Q: What is the target, and where does the binder sit on it?

A: It is a phage regulatory protein from Enterobacterales, possibly just one domain of it. The site is largely helical, bordered by loops and a strand.

Q: The binder is a nanobody, and both chains are numbered sequentially, without an antibody numbering scheme.

Target: MTELITIKIPRETVTVKEFAAFEGMSVHTVYKWTADGRLDIAPKVINKDKKRPGGKTKILYAMYKAKQAAMSLGHSRFQIVISA

Starting nanobody: QVQLVESGGGLVQPGGSLRLSCAASGIIFKIILSGWYRQAPGKQRELVARSESDRNLEYADSVKGRFTISRDNDKSTVYLQMNSLKPEDTAVYYCNILVYIPSQKKYIDSWGQGTQVTVSS

Computed backbone of the complex, before any changes:
């Protein structure tokens, strides 16, 4: 029976700056990855009230870690869990 | 939990075809990545095919043009169509999926038990 590897992350989504800090990357590199489509981005919410759209780019961090683990741990079982 | 049941393996002559199926069941989930791996005697398990939803397909060089990964989201089933089979394709084939479980807010992979594919004259 293969042991289950648990990967704990702080949040399901993160800003670009947070991603850079958590992954040890420059902010410029993370922006490039979002522009290149290498990172999954959360949809921005636009209300019917037409409040100014935008805000910070939110990266789907849990999905990123899950895909990364799947590609690197092809012999092991794993899970991604949000730690409060 | 999500359980995977593989089927469709067996003995086939060179040049033949097989279609492997991997049916997923259990708690409500979404499939994020699906893939097939194989392990021949004396060799390490290797990736055969992997698909992200709708367009990121990856195949091992040795199977390109002969194998096709697909899935049916309504049936939660992943397929591997294997054409022009060669003796070198003989291995145990394993289904692997990465799922998101909304009720538990987690991503987890799951593996099938393996199904034997044997290609010999």
């Amino acid at each position: 029976m293969t042991e289950l590897i648990t990967i704990k992350i702080p949040r399901e989504t993160v800003t670009v700056k947070e991603f850079a800090a958590f992954e040890g990357m420059s902010v410029h590199t993370v922006y490039k990855w979002t522009a290149d489509g290498r990172l999954d981005i959360a949809p921005k919410v636009i209300n019917k009230d037409k409040k100014r759209p935008g805000g910070k780019t939110k990266i789907l961090y849990a999905m990123y870690k899950a895909k990364q683990a799947a590609m690197s741990l092809g012999h092991s079982r794993f899970q991604i869990v949000i730690s409060a | 939990q999500v359980q995977l049941v593989e089927s469709g393996g067996g003995l086939v002559q060179p040049g033949g075809s097989l279609r492997l199926s991997c049916a997923a069941s259990g708690i409500i989930f979404k499939i994020i990545l699906s893939g097939w791996y194989r392990q021949a005697p004396g060799k390490q398990r290797e990736l055969v095919a992997r698909s992200e939803s709708d367009r990121n397909l990856e195949y091992a060089d040795s199977v390109k043009g002969r194998f096709t990964i697909s899935r049916d989201n309504d049936k939660s089933t992943v397929y591997l169509q294997m054409n022009s089979l060669k003796p070198e394709d003989t291995a145990v084939y394993y289904c692997n999926i990465l799922v998101y479980i909304p009720s538990q807010k987690k991503y987890i992979d799951s593996w099938g038990q393996g199904t034997q594919v044997t290609v010999s004259s």

How should I read the results?

A: Every structure and change in binding here is a computational prediction rather than a measurement. Each mutant is compared with the baseline, the best design up to that point. Mutations are always in the binder, and the residues they contact are the target's.

Q: I32V shortens a CDR1 side chain resting on Met63. Y107L replaces a CDR3 tyrosine that contacts Ala62, Met63, Ala66 and Ile80 and pairs backbones with Ile80. What happens?

A: The pair is predicted to destabilize the complex, and no reliable pose emerges. Two smaller side chains may leave this hydrophobic patch poorly covered.

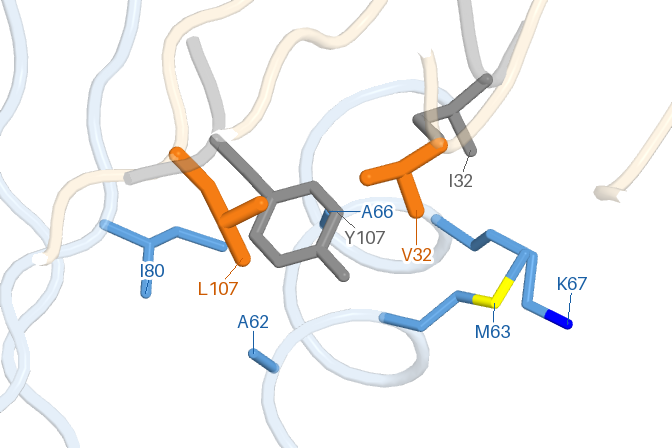
Y107L and I32V near target Met63, Ala66 and Ile80, with old side chains gray, new ones orange and target residues blue. Throughout, dashed lines are the polar contacts of just the one model drawn; only those that persist from model to model count as bonds in the text.

Q: In CDR2, Glu52 lies against Lys67 and forms a salt bridge with it, but is also near the like-charged Asp40. What does E52D do?

A: Predicted stability is essentially unchanged, so the baseline stays. Aspartate keeps the salt bridge and sheds both the packing and the close approach to Asp40, effects that may cancel.

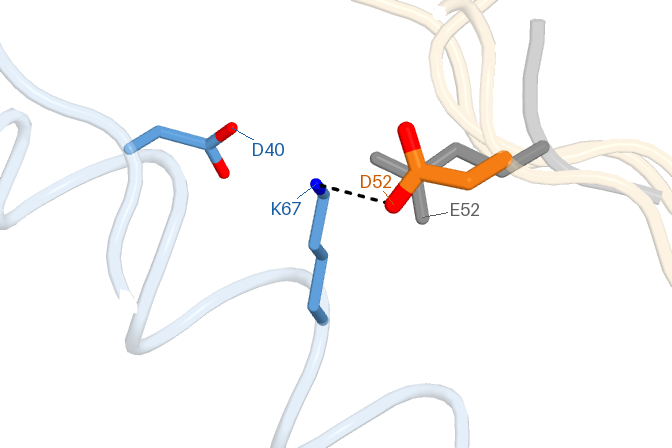
E52D with target Asp40 and Lys67.

Q: What about L33Q with L98F? Leu33 touches Lys67, while Leu98 in CDR3 touches Ala66, Lys67 and Phe78.

A: They are predicted to destabilize the complex greatly, leaving its geometry uncertain. A polar amide may suit the lysine's hydrocarbon stem poorly, though the bulkier ring could also contribute.

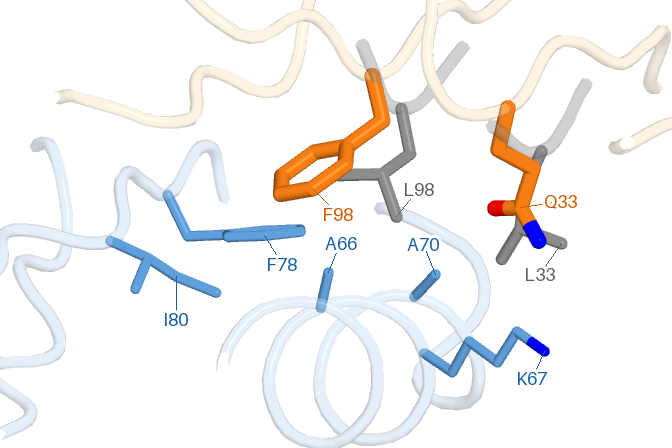
L98F and L33Q near target Ala66, Lys67 and Phe78.

Q: Asp109 lies against Arg77 and Phe78 and hydrogen-bonds to the Phe78 backbone. How does D109N fare?

A: It is predicted to stabilize the complex and becomes the baseline. Asn109 keeps the Phe78 contacts, leaves Arg77 and adds a hydrogen bond to the Ser76 backbone. Unlike a carboxylate, an amide can donate to backbone carbonyls, which may explain the gain. Binder Ile32 also moves from Met63 to Lys67.

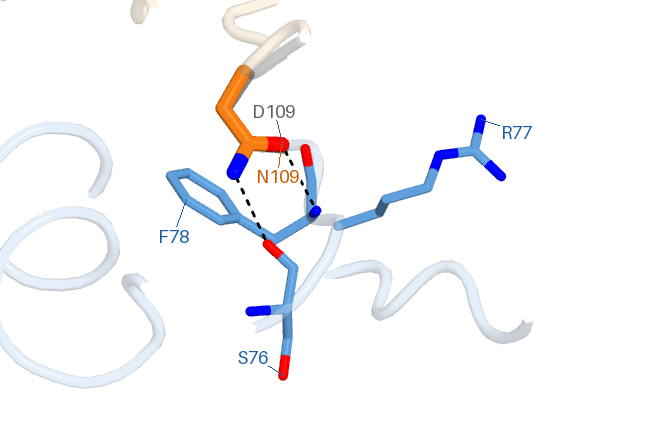
D109N with target Ser76, Arg77 and Phe78.

Q: Leu98 now rests on Ala66 and Phe78, and Tyr100 only grazes Glu12. What comes of L98P with Y100G?

A: Severe destabilization is predicted, with no dependable pose. Proline restricts the backbone and glycine loosens it, so CDR3 may lose its shape along with the leucine's packing.

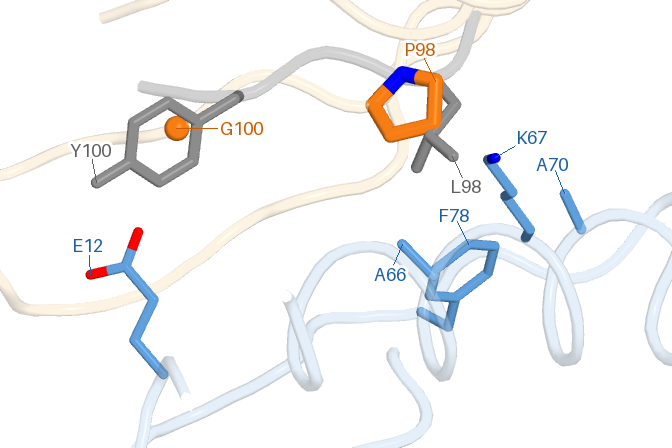
L98P and Y100G near target Glu12, Ala66 and Phe78.

Q: Take I32V, L33M, E52L and N56Y together. Ile32, Leu33 and Glu52 all touch Lys67, Glu52 still through its salt bridge near Asp40, and Asn56 has no lasting contact.

A: This mutant is predicted to stabilize the complex, and all four mutations carry forward. Val32 contacts Met63 and Lys67, Met33 spans Lys67 and Met71, and Leu52 meets Arg38 and Met71. The backbones of Val32 and Leu52 hydrogen-bond to Lys67, while Tyr56 lies on Asp36 and Arg38.

Binder Ser53 and Arg55 also gain hydrogen bonds to the backbones of Gly37 and Ala35, although some framework and CDR3 contacts go. Broader packing probably outweighs the lost salt bridge, but no single mutation can take the credit.

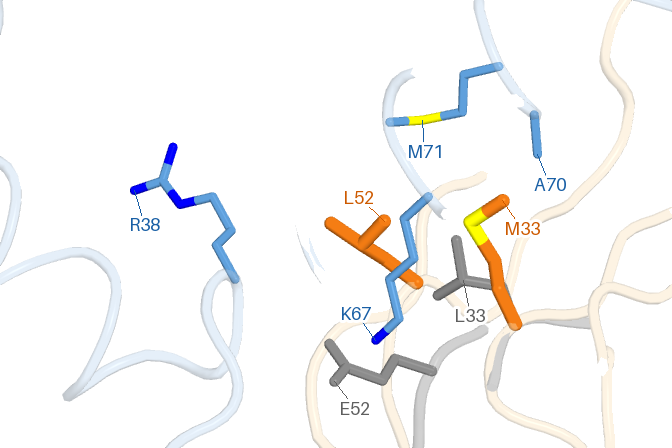
E52L and L33M near target Arg38, Lys67 and Met71, with the old binder laid onto the new pose.

Q: And Y100W with Y107Q? Tyr100 has no stable contact, while Tyr107 covers Ala62, Met63, Ala66 and Ile80 and hydrogen-bonds to the Met63 backbone.

A: The complex is predicted to be strongly destabilized, and the binder cannot be placed with confidence. Glutamine is probably a poor substitute for a ring on this nonpolar surface.

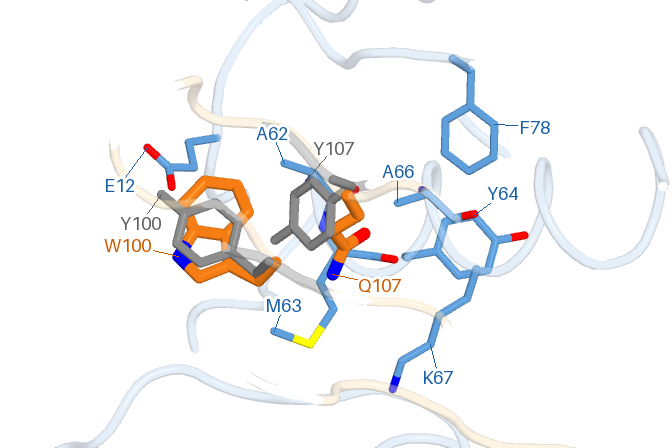
Y107Q and Y100W overlaid on the baseline pose near target Glu12, Met63 and Ala66.

Q: Consider R50M, L52V, S53L and L98D. Arg50 touches Met71, Leu52 contacts Arg38, Lys67 and Met71, and Ser53 bonds to Gly37. Leu98 sits on Ala66, Lys67, Ala70 and Phe78.

A: They are predicted to destabilize the complex sharply, with no trustworthy pose. Burying aspartate in a hydrophobic patch is a likely cost, as is losing the serine hydroxyl.

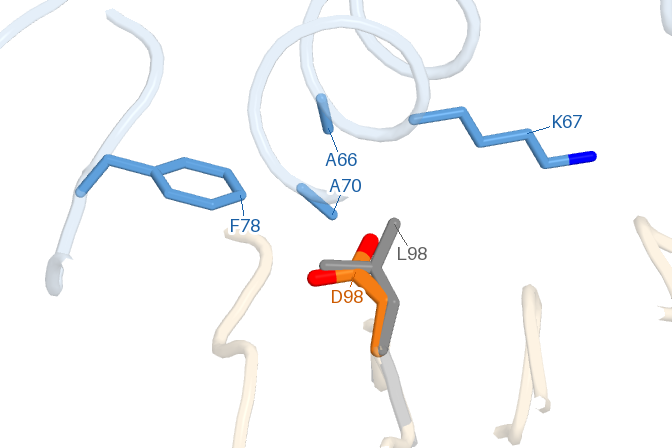
L98D overlaid on the baseline pose near target Ala66, Ala70 and Phe78.

Q: What of R50F and N109T? Arg50 rests on Met71, and Asn109 touches Ala70 and Phe78 and bonds to the Gly74 backbone.

A: A large destabilization is predicted. The binder shifts, with Phe50 on Lys67 and Thr109 pairing with Phe78. Binder Val32 and Met33 both lose Lys67, which the new strand contacts apparently cannot offset.

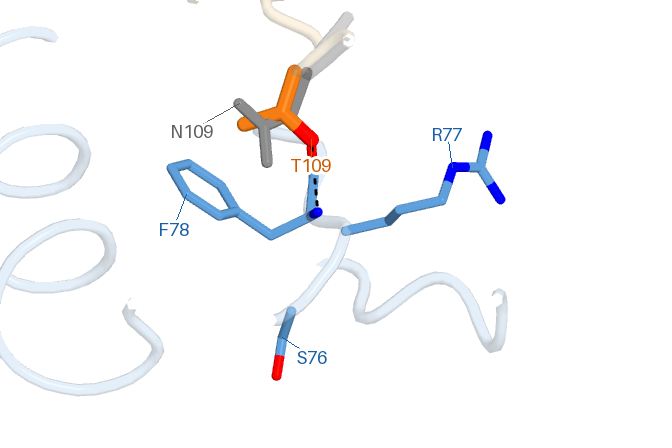
N109T near target Ser76, Arg77 and Phe78, with the old binder laid onto the new pose.

Q: Suppose L52I, R55Y, Y56H and L98H are combined. Leu52 contacts Arg38, Lys67 and Met71, Arg55 meets Ala35 and Gly37, Tyr56 lies on Asp36 and Arg38, and Leu98 covers the patch around Ala66.

A: That is predicted to destabilize the complex heavily, and the pose is unresolved. Putting a polar ring at 98 while altering three CDR2 contacts may weaken both regions at once.

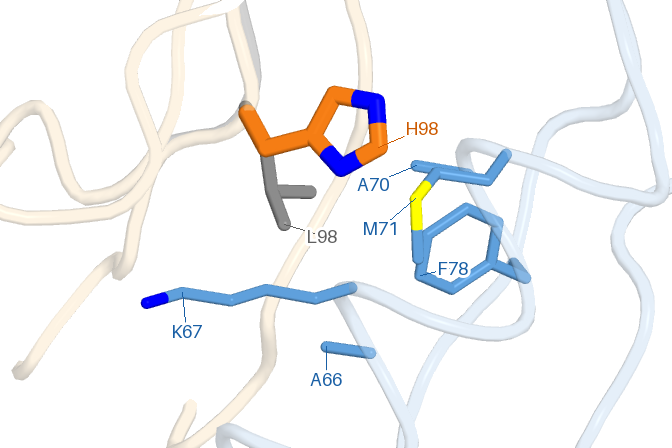
L98H overlaid on the baseline pose near target Ala66, Lys67 and Ala70.

Q: V32W changes the valine against Met63 and Lys67, and L98N the leucine against Ala66, Lys67, Ala70 and Phe78. What is the result?

A: Predicted stability falls steeply, and no convincing pose appears. Tryptophan may crowd the helix, while asparagine offers little hydrophobic surface.

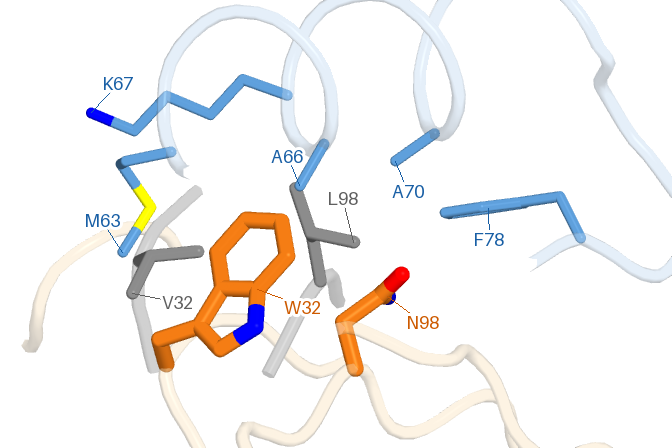
V32W and L98N near target Met63, Lys67 and Phe78.

Q: How about V32K, S53N, R55G and Y107L? Val32 touches Met63 and Lys67, Ser53 and Arg55 bond to the Gly37 and Ala35 backbones, and Tyr107 covers the patch around Met63.

A: The set is predicted to destabilize the complex greatly, without a credible pose. Lys32 could repel target Lys67, and both the arginine's reach and the tyrosine's ring are gone.

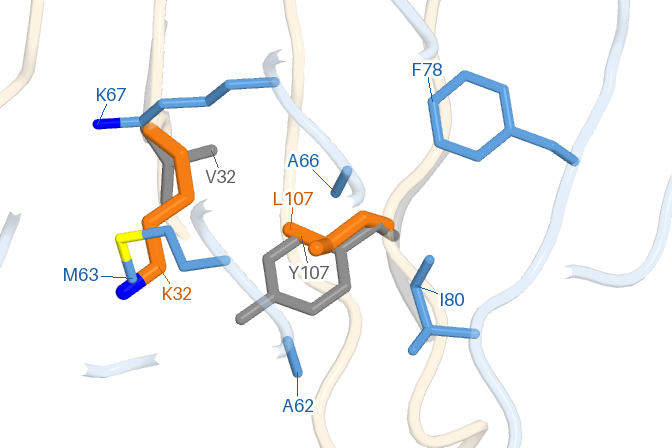
Y107L and V32K overlaid on the baseline pose near target Met63, Lys67 and Ile80.

Q: Then R50H, S53T, L98V and Y100L? Arg50 meets Met71, Ser53 bonds to Gly37, Leu98 contacts Ala66, Lys67, Ala70 and Phe78, and Tyr100 has no regular partner.

A: The complex is predicted to be severely destabilized, its arrangement unclear. Valine and histidine may fall short of the surfaces that leucine and arginine reach.

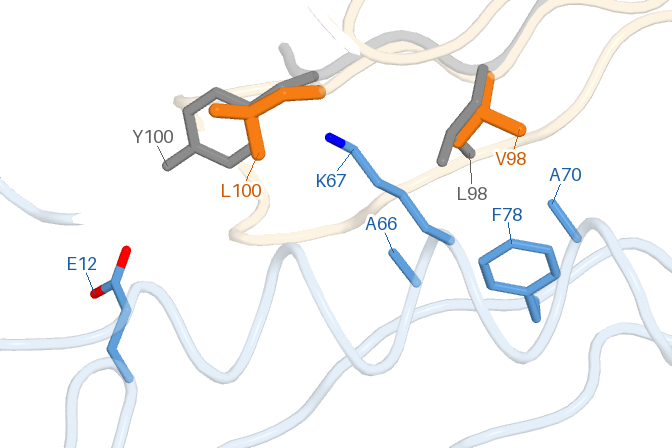
L98V and Y100L overlaid on the baseline pose near target Glu12, Ala66 and Phe78.

Q: Neither Phe29 in CDR1 nor Ile108 in CDR3 touches the target consistently. What do F29A and I108V do?

A: They are predicted to stabilize the complex, and both join the baseline. Neither new residue makes a steady contact, so the contacts do not explain the gain.

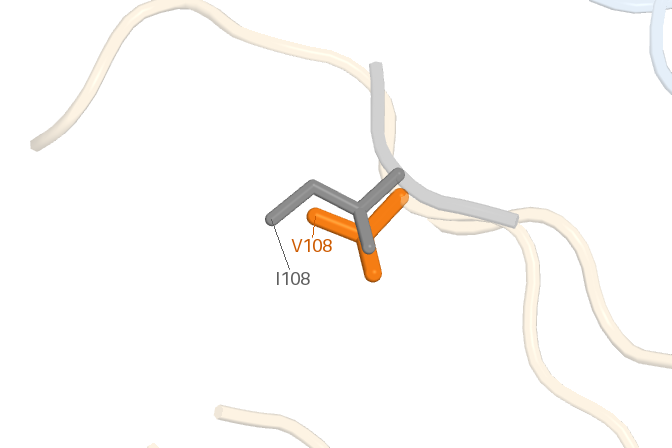
I108V, with no target residue close enough to draw.

Q: Take M33I, L98I, Y107I and N109S. Met33 spans Lys67 and Met71, and Leu98 touches Ala66, Lys67 and Ala70. Tyr107 contacts Ala62, Met63 and Ala66, and Asn109 rests on Ala70.

A: They are predicted to destabilize the complex substantially. The binder moves, with Ile33 on Ala66, Lys67 and Ala70, Ile98 on Ala70 and Phe78, and Ile107 and Ser109 pairing backbones with Ile80 and Phe78. Binder Val32 loses Lys67 and binder Arg50 loses Met71, suggesting an unfavorable trade of helix contacts for strand contacts.

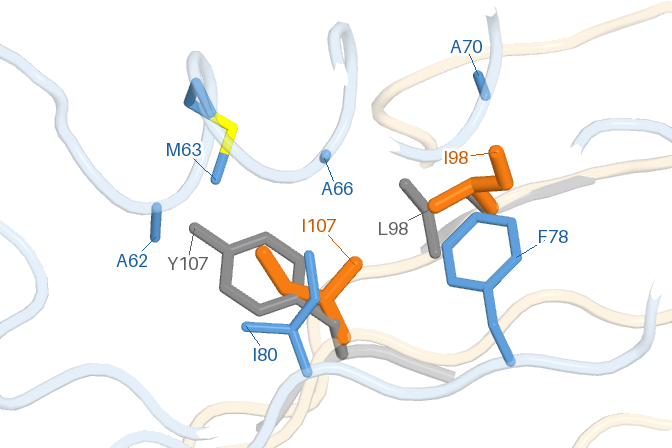
Y107I and L98I near target Ala66, Phe78 and Ile80, with the old binder laid onto the new pose.

Q: What about R50H, R55V, Y56R and Y107D? Arg50 touches Met71, Arg55 bonds to the Thr34 and Ala35 backbones, Tyr56 lies along Asp36 to Arg38, and Tyr107 covers Ala62, Met63 and Ala66.

A: Strong destabilization is predicted, with no reliable placement. Valine cannot make the arginine's side-chain hydrogen bonds, Arg56 may repel target Arg38, and Asp107 would bring charge to a nonpolar patch.

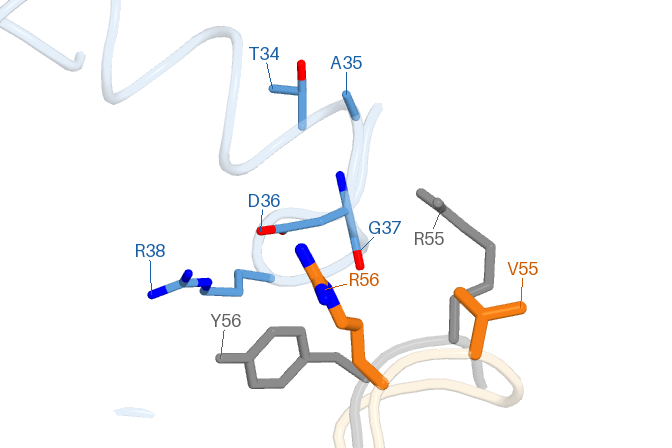
Y56R and R55V overlaid on the baseline pose near target Thr34 to Arg38.

Q: And L52H, L98F, Y107F and N109S? Leu52 contacts Arg38, Lys67 and Met71. Leu98, Tyr107 and Asn109 cover the helix from Ala62 to Ala70, with Tyr107 bonding to the Met63 backbone.

A: This mutant is predicted to destabilize the complex. His52 keeps Lys67 and Met71 but loses Arg38. Phe98 adds Ile80, so a ring can fit there. Phe107 and Ser109 pair with the strand at Ile80 and Phe78, but the bond to Met63 disappears, as does binder Trp111's bond to Gly74. Those losses may outweigh the gains.

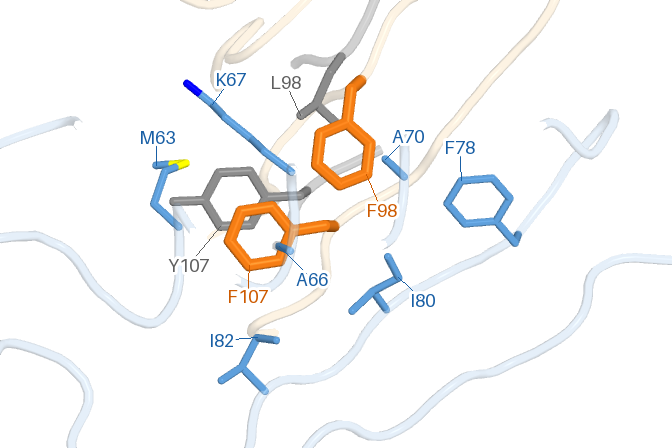
Y107F and L98F near target Met63, Ala66 and Ile80.

Q: Met33 lies on Lys67 and Met71, and Tyr56 on Asp36, Gly37 and Arg38. How do M33L and Y56S fare?

A: They are predicted to destabilize the complex greatly. The pose shifts, Leu33 keeps only Lys67, and Ser56 has no lasting contact. Binder Val32 and Arg50 lose Lys67 and Met71 too, suggesting that the methionine, the tyrosine or both help hold the orientation.

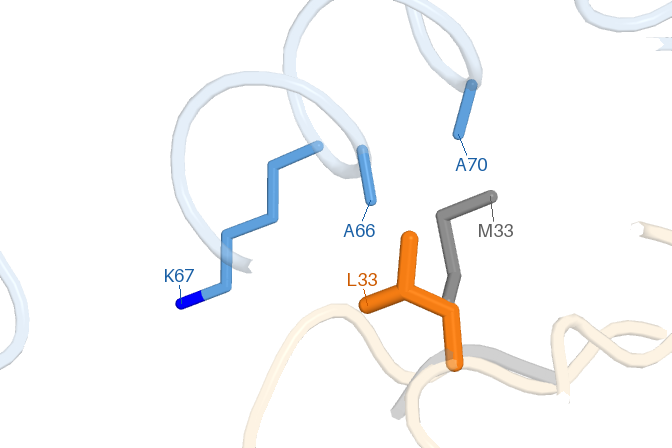
M33L near target Ala66, Lys67 and Ala70, with the old binder laid onto the new pose.

Q: Which design comes out best overall?

A: The one carrying F29A, I32V, L33M, E52L, N56Y, I108V and D109N. It is predicted to form a far more stable complex than the starting nanobody, with a confidently modelled interface.

Final sequence: QVQLVESGGGLVQPGGSLRLSCAASGIIAKIVMSGWYRQAPGKQRELVARSLSDRYLEYADSVKGRFTISRDNDKSTVYLQMNSLKPEDTAVYYCNILVYIPSQKKYVNSWGQGTQVTVSS

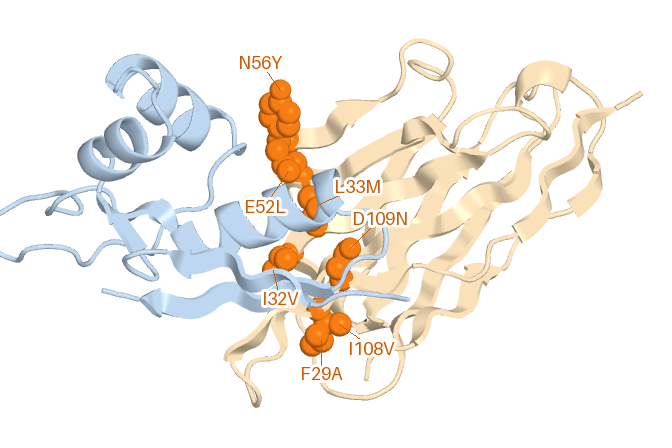
The whole final complex, with the target pale blue, the binder pale orange and side chains that differ from the start as orange spheres.

Q: What does this target want from a binder?

A: The predictions favor hydrophobic cover along the target helix from Ala62 to Met71, supplied by binder Val32, Met33, Leu52, Leu98 and Tyr107, with Arg50 also on Met71. Target Lys67 is central, held by packing and hydrogen bonds from the binder's backbone without needing a salt bridge.

Against target Thr34 to Arg38, they favor hydrogen-bond donors at binder positions 53 and 55 and an aromatic ring at 56. At 109, neutral asparagine is preferred to aspartate, and nearby binder Trp111 contacts target Gly74 and His75.

They disfavor polar or charged replacements at 98 and 107, bulk or positive charge at 32, and shifts toward the target's Phe78 strand that sacrifice helix contacts. Most of these preferences come from combined mutations, so each is an inference about the individual position.